Side-chain swaps in a minibinder against a Roseateles protein

The target is the PEP-CTERM protein-sorting domain-containing protein from Roseateles.

Target sequence: MFKQAAALLLSGAALLASSLAHADTVWAWSYSGSGVTASGTLTTGGAALVPEDILSISGTRNGQTILGLVPLGEDSNFLYDNKFVNDGAYFSEAGLLFDVGGGDAGHFNVYFFEGQHFDLQVIDGQAIEIPISFSVTAVPEAATYVYMALGLAGLGALSRRRRGVATSA

Starting binder sequence: MKEIVELLKKRADFSGPENEKAQELIDNLDNPEKYAEIYEELYEEFKKGKSDPELIKAAKSYLREIQ

Computed backbone of the complex, before any changes:
Amino acid sequence: MFKQAAALLLSGAALLASSLAHADTVWAWSYSGSGVTASGTLTTGGAALVPEDILSISGTRNGQTILGLVPLGEDSNFLYDNKFVNDGAYFSEAGLLFDVGGGDAGHFNVYFFEGQHFDLQVIDGQAIEIPISFSVTAVPEAATYVYMALGLAGLGALSRRRRGVATSA
Amino acid sequence: MKEIVELLKKRADFSGPENEKAQELIDNLDNPEKYAEIYEELYEEFKKGKSDPELIKAAKSYLREIQ
Repeated sequence: MFKQAAALLLSGAALLASSLAHADTVWAWSYSGSGVTASGTLTTGGAALVPEDILSISGTRNGQTILGLVPLGEDSNFLYDNKFVNDGAYFSEAGLLFDVGGGDAGHFNVYFFEGQHFDLQVIDGQAIEIPISFSVTAVPEAATYVYMALGLAGLGALSRRRRGVATSA
Repeated sequence: MKEIVELLKKRADFSGPENEKAQELIDNLDNPEKYAEIYEELYEEFKKGKSDPELIKAAKSYLREIQ
């Protein structure tokens, strides 16, 4: 009974791990500053231990829907690289540029400079910069927690079986 | 590199108190030591007023490319 259940759980865990190994990583982000609040998600192809291209971004800024990233080279008012790294700074000094619509005025640069995160907009050549508190909550993969729980349960079951064997023999 | 220089020039046209220093940077794009010196002076002015962050970002980005 338990041997067959353990084999099934281990097989199931391996299948889930294989599926999750092919998935993009999702990052939940939020930021706030004077007159600005924003939140949403972004994706990368890996764990972002080094800077990685942002594959997609979504969310809202001050109630406006984020339509996506501005492609590199499409707004000459900004230096931006659309890269993310999970390191507490999250962005380079170039940072990302996202679009909420309404033309160039709807482009917002989020970057990290000299220890501070900023939200930057350029309207008619005028830079409007807001210092922000930026945070990321990594959403742990559910399969990782399941595998940890299955591994602990399996070790506990084996320990109980071993305790049932008397050593007085 | 060309995109960074074009941004520098664009911001120098819009920069208020940093305009003269931004022009000095542009005049010294081919002199890394002088450029770095002017950048430090520009950065000190920026810290006092923080008038054009995209100018500073572009200027620093170019400095990194020529070091």

All structures and binding outcomes here are computed predictions, with no experimental measurements behind them.

Is the starting design predicted to bind better after swapping glutamate 54 to tryptophan, serine 61 to asparagine and arginine 64 to leucine?

Prediction: No, worse, so the starting design stays. In its fourth helix, Glu54 rests against target Phe78 and Leu120, Ser61 grazes target Leu79, and Arg64 forms a salt bridge with target Glu93. Leucine cannot keep that charge pair, but the mutant has no reliable modelled position, and no single swap can be blamed.

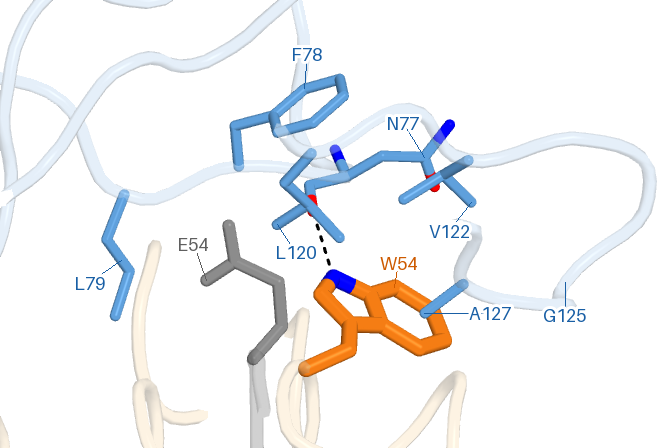
Glutamate 54 to tryptophan, with the old side chain gray, the new one orange, and target residues, including Phe78 and Leu120, blue. Here and below, any dashes link polar atoms that lie close in one sampled model; some don't hold up in repeat predictions, and the text doesn't count them.

Where does a mutant with phenylalanine 14 to valine, phenylalanine 46 to tyrosine, proline 53 to glutamate and serine 61 to asparagine stand in predicted binding?

Prediction: Far behind the starting design, which is kept. There, binder Phe14 lies against target Gly125, Phe46 against target Phe113, and Pro53 against target Leu120, Ala127 and Glu129. A new glutamate might repel Glu129, though this mutant cannot be placed with confidence.

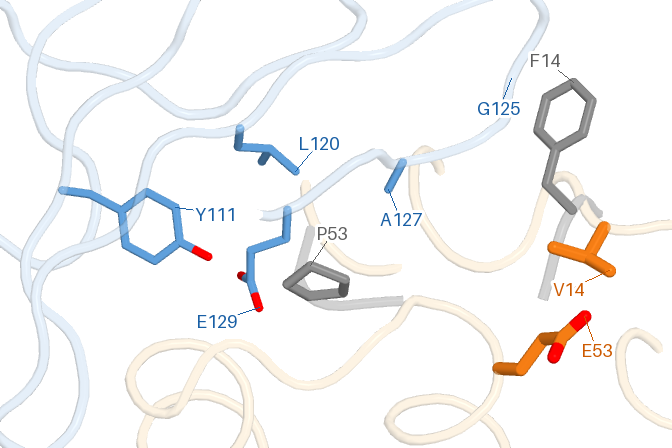
Proline 53 to glutamate and phenylalanine 14 to valine, overlaid on the earlier pose near target Leu120, Gly125 and Glu129.

Is glutamate 54 to leucine predicted to improve on the starting design?

Prediction: Yes, it is an improvement, and becomes the best design so far. Binder Leu54 keeps the contacts with target Phe78 and Leu120 and adds Val122 and Ala127. All are nonpolar, so the patch probably prefers a hydrocarbon to a charged group that must shed water to fit.

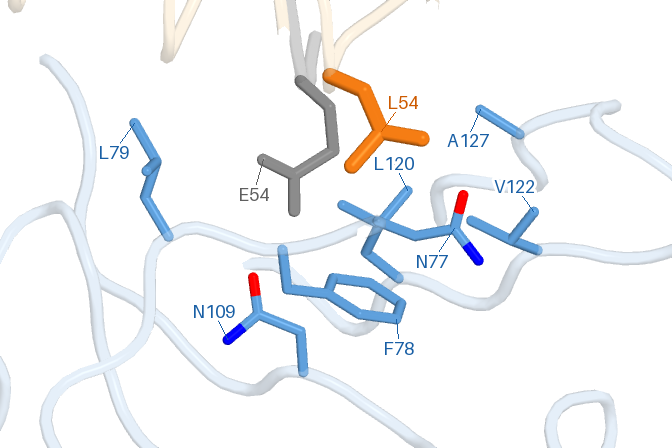
Glutamate 54 to leucine beside target Phe78, Leu120, Val122 and Ala127.

Is phenylalanine 14 to alanine an expected upgrade over the best design so far?

Prediction: No, it is a sideways move, and Phe14 stays. Removing this ring from the binder's first helix loses the contact with target Gly125, which apparently contributes little.

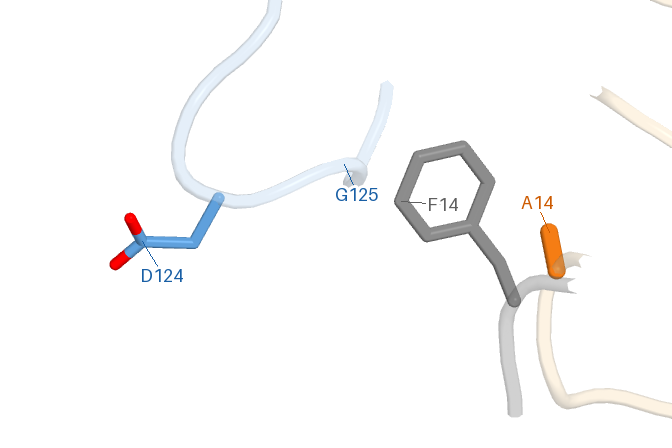
Phenylalanine 14 to alanine near target Asp124 and Gly125.

How does leucine 54 to methionine affect the computed favorability of binding?

Prediction: It goes down, so Leu54 stays. Of target Phe78, Leu120, Val122 and Ala127, methionine holds only Val122. Target Glu93 also trades a salt bridge with binder Lys60 for a hydrogen bond with binder Ser61. A flexible, unbranched chain may fit this patch less well, despite being nonpolar.

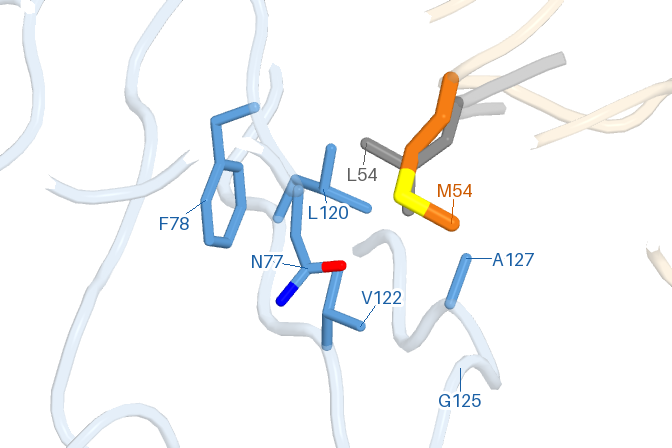
Leucine 54 to methionine beside target Phe78, Leu120 and Val122.

Does phenylalanine 14 to lysine make for a better predicted binder?

Prediction: No, it is about the same, and the swap is dropped. Lysine only brushes target Gly125, where the ring sat snugly. As with alanine, the result suggests that binder position 14 is tolerant.

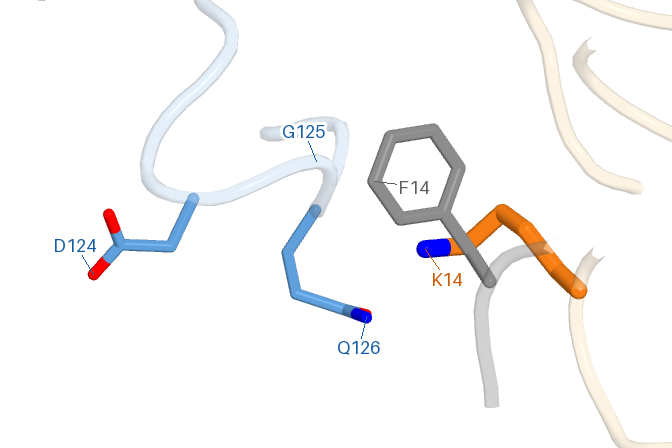
Phenylalanine 14 to lysine near target Asp124, Gly125 and Gln126.

Where do arginine 11 to glutamate, proline 53 to asparagine, leucine 54 to lysine and lysine 57 to isoleucine together leave the binder relative to the best design so far?

Prediction: Far behind, and none is kept. Before the swaps, binder Arg11 hydrogen-bonds to the backbone of target Gly125, while Pro53 and Leu54 cover the patch around target Leu120. Binder Lys57 hydrogen-bonds to target Asn109 and the Glu93 backbone, and lies along Tyr111 and Phe113. Losing those bonds and putting charge on a nonpolar patch could both hurt, but no dependable bound structure emerges to show it.

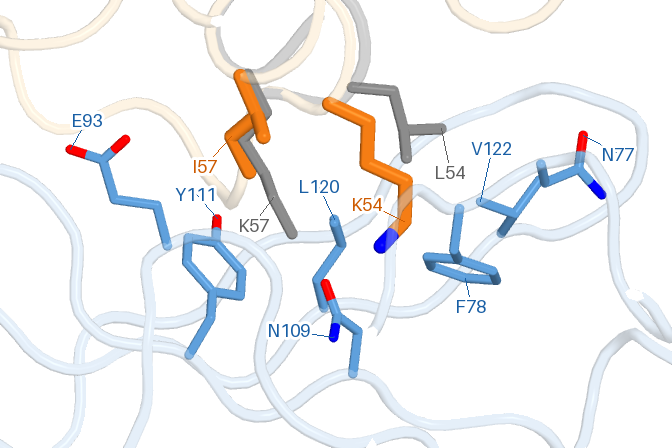
Lysine 57 to isoleucine and leucine 54 to lysine, overlaid on the earlier pose near target Phe78, Asn109, Tyr111 and Leu120.

Is leucine 54 to valine predicted to be an improvement on the best design so far?

Prediction: Yes, an improvement, and Val54 is carried forward. Leucine nestles against target Phe78, Leu120, Val122 and Ala127, whereas the shorter valine merely skims Asn77, Leu120, Val122 and Ala127. These lighter contacts do not explain the gain.

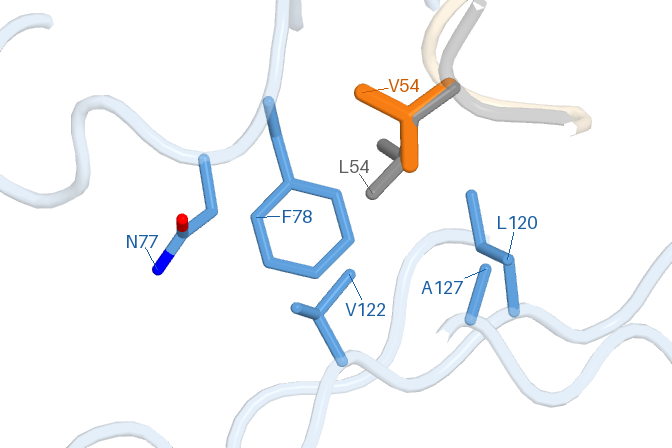
Leucine 54 to valine beside target Asn77, Leu120, Val122 and Ala127.

Is alanine 58 to glutamine an upgrade for predicted binding?

Prediction: No, it is a large downgrade, and Ala58 stays. In the binder's fourth helix, a faint contact with target Leu79 gives way to a faint one with Asn77. The longer polar chain may lack partners in this setting, but the contacts leave the size of the loss unexplained.

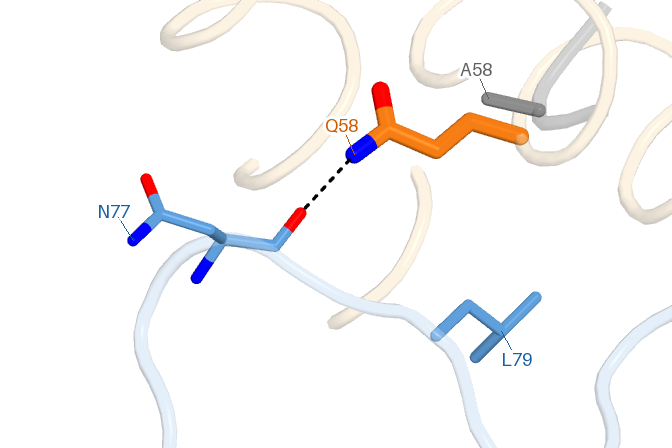
Alanine 58 to glutamine near target Asn77 and Leu79.

How does the computed favorability of binding respond to phenylalanine 46 to tryptophan, alanine 58 to glutamine, serine 61 to isoleucine and arginine 64 to lysine together?

Prediction: It goes up, and all four swaps are kept. Trp46, in the binder's third helix, retains the contact with target Phe113, reaches Phe118 and hydrogen-bonds to Glu129, which a phenylalanine ring cannot do. Binder Ile61 settles against target Leu79, Glu93 and Ala94, where serine only grazed Leu79, and binder Lys64 preserves the salt bridge to Glu93.

Binder Gln58 now hydrogen-bonds to the backbone of target Asn77 and Leu79 and presses against Phe78 and Leu79. Elsewhere in the binder, Val54 closes onto target Phe78 and Leu120, Lys57 gains a bond to the target's Leu79 backbone, and Lys10 loses its bond to target Asn77. No swap can take sole credit, but the effect of Gln58 seems to depend on its neighbors.

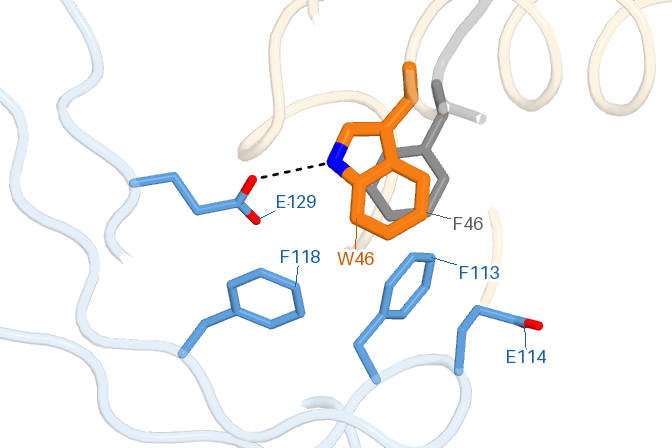
Phenylalanine 46 to tryptophan beside target Phe113, Phe118 and Glu129.

Do leucine 7 to phenylalanine, arginine 11 to glutamate and tyrosine 43 to aspartate make a better predicted binder?

Prediction: No, a far worse one, which is discarded. Binder Leu7 rests on target Asn77 and Leu79, but Phe7 hardly reaches Asn77. Binder Glu11 loses arginine's bond to target Gly125, and Asp43 replaces a hydrogen bond to target Glu114 with a nearby like charge. Binder Trp46, Val54 and Gln58 also lose contacts. Repulsion plausibly contributes, though the swaps are not separated.

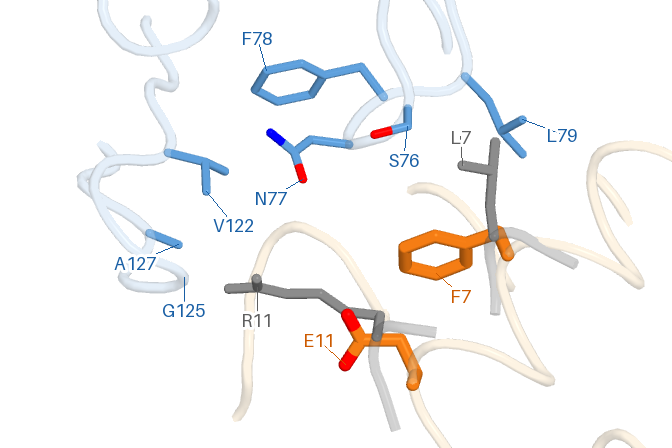
Leucine 7 to phenylalanine and arginine 11 to glutamate near target Asn77, Leu79 and Gly125.

Where does the valine 54 to leucine mutant stand relative to the best design so far?

Prediction: Level with it, so Val54 stays. Both side chains meet target Phe78 and Leu120, and leucine adds Asn77. Valine's earlier advantage is gone, suggesting that the choice between these branched residues depends on the surrounding interface.

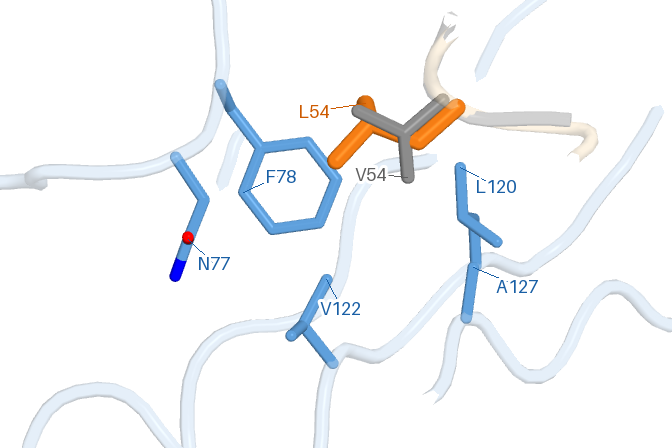
Valine 54 to leucine beside target Asn77, Phe78 and Leu120.

Are leucine 7 to lysine, tryptophan 46 to arginine and glutamine 58 to leucine together predicted to be an improvement?

Prediction: No, a step backward, and none is adopted. Binder Lys7 exchanges leucine's packing on target Asn77 and Leu79 for contact with Phe78 and backbone bonds to Asp75 and Phe78. Binder Arg46 still meets target Phe113 and Phe118 and forms a salt bridge with Glu129. Binder Leu58, however, cannot make glutamine's bonds to the target backbone, and binder Tyr43 and Lys57 also lose hydrogen bonds. These losses may outweigh the gains.

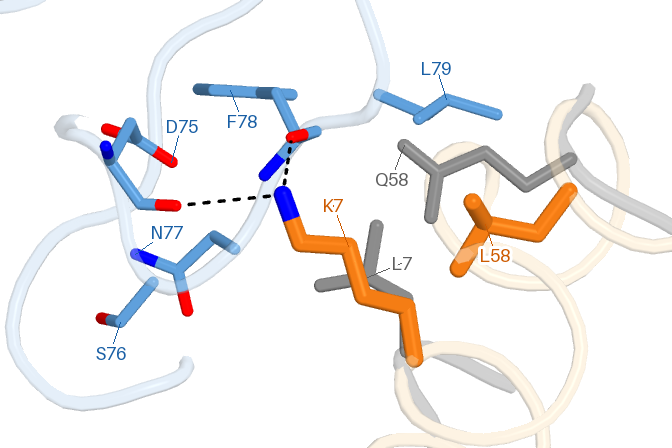
Leucine 7 to lysine and glutamine 58 to leucine near target Asp75, Asn77, Phe78 and Leu79.

Is the combination of alanine 22 to valine, tyrosine 43 to lysine and valine 54 to leucine an upgrade for predicted binding?

Prediction: Yes, it is an upgrade, and all three are carried forward. Binder Lys43 forms a salt bridge with target Glu114 in place of tyrosine's hydrogen bond, and Leu54 again adds target Asn77. Position 22, in the binder's second helix, has no lasting target contact either way. Binder Lys10 regains its bond to target Asn77, and Phe14 reaches target Gln126. Since Leu54 alone is neutral, the new charge pair is a plausible cause, but it is not tested alone.

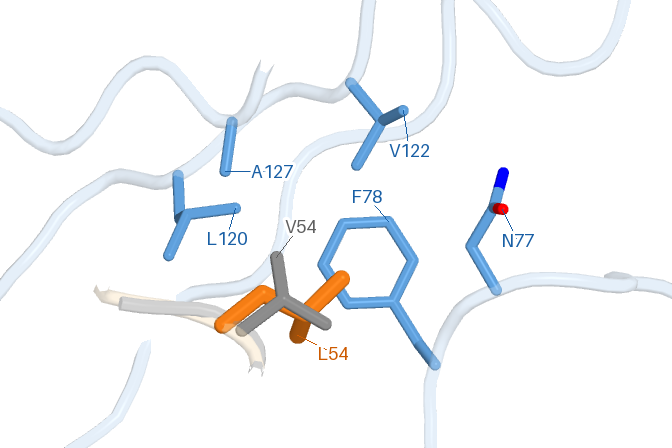
Valine 54 to leucine with target Asn77, Phe78 and Leu120 around it.

How is the computed favorability of binding affected by leucine 7 to lysine alone?

Prediction: It is essentially unaffected, and Leu7 stays. Lysine keeps leucine's contacts with target Asn77 and Leu79, adds Ser76 and Phe78, and hydrogen-bonds to the backbone of Asp75 and Phe78. Contacts lost by binder Lys10, Phe14 and Lys57 may offset this. The result hints that the earlier mutant containing Lys7 suffers from its other swaps, although the backgrounds differ.

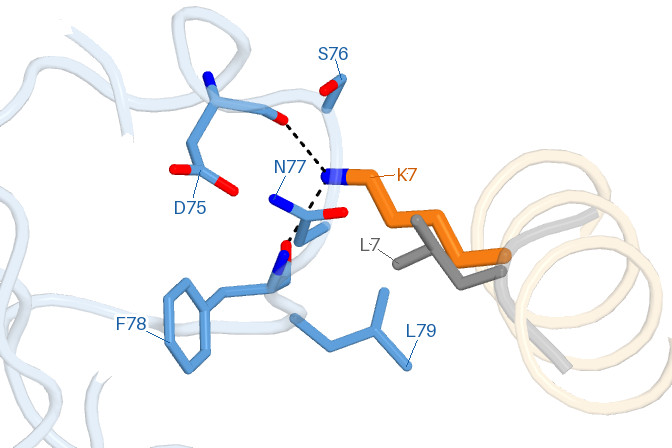
Leucine 7 to lysine beside target residues Asp75 through Leu79.

Do methionine 1 to glycine, arginine 11 to glutamine and lysine 57 to histidine make a better predicted binder?

Prediction: No, a far worse one, and the swaps are dropped. Binder position 1 has no lasting target contact, and Gln11 keeps the backbone bond to target Gly125. Binder His57 still bonds to target Asn109 and touches Ala94, Tyr111 and Leu120, but loses lysine's bonds to the backbone of Leu79, Glu93 and Ala94. Binder Lys10 also lets go of target Ser76 and Asn77. Shorter and mostly uncharged, histidine is the likeliest cause, though it is not isolated.

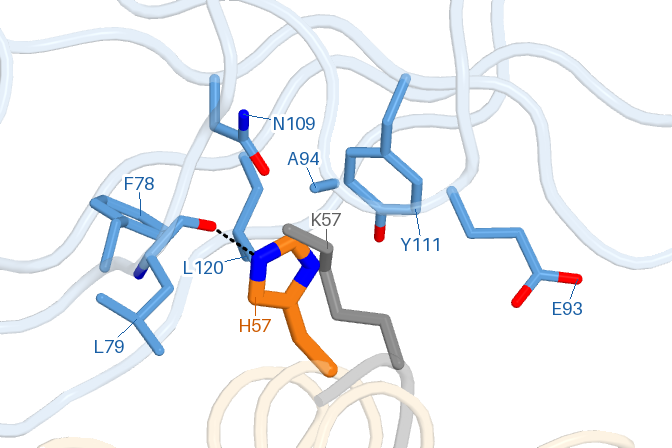
Lysine 57 to histidine among target Leu79, Glu93, Ala94, Asn109 and Tyr111.

The best design overall is the mutant that adds alanine 22 to valine, tyrosine 43 to lysine and valine 54 to leucine. It differs from the start at Val22, Lys43, Trp46, Leu54, Gln58, Ile61 and Lys64, has a confidently modelled interface, and is predicted to bind far better.

Final binder sequence: MKEIVELLKKRADFSGPENEKVQELIDNLDNPEKYAEIYEELKEEWKKGKSDPLLIKQAKIYLKEIQ

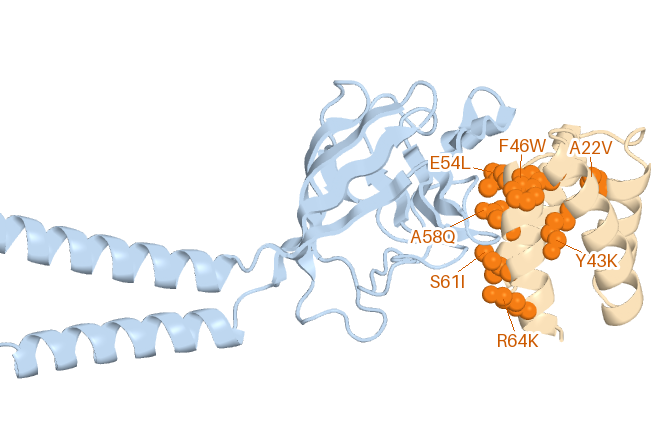
The final complex, with the target pale blue, the binder pale orange and side chains that differ from the start as orange spheres.

The predictions favor an interface centered on the binder's fourth helix. Position 54 does best with leucine or valine against target Phe78 and Leu120, and less well with glutamate or methionine. Position 57 appears to need lysine's reach to target Asn109 and the nearby backbone, with binder Pro53 resting on target Leu120 and Ala127. Binder Gln58 is favored in company with Trp46, Ile61 and Lys64, and strongly disfavored alone.

Around this center, on the evidence of combined swaps, the predictions favor a large ring that can donate a hydrogen bond at binder position 46, a nonpolar side chain at 61, and positive charges at 43 and 64 facing target Glu114 and Glu93. The binder's first helix is more forgiving, accepting lysine at 7 and alanine or lysine at 14. The patterns to avoid are acidic side chains near target Glu114 or Glu129, charge on the nonpolar patch, and swaps that give up hydrogen bonds to the target's loop backbone.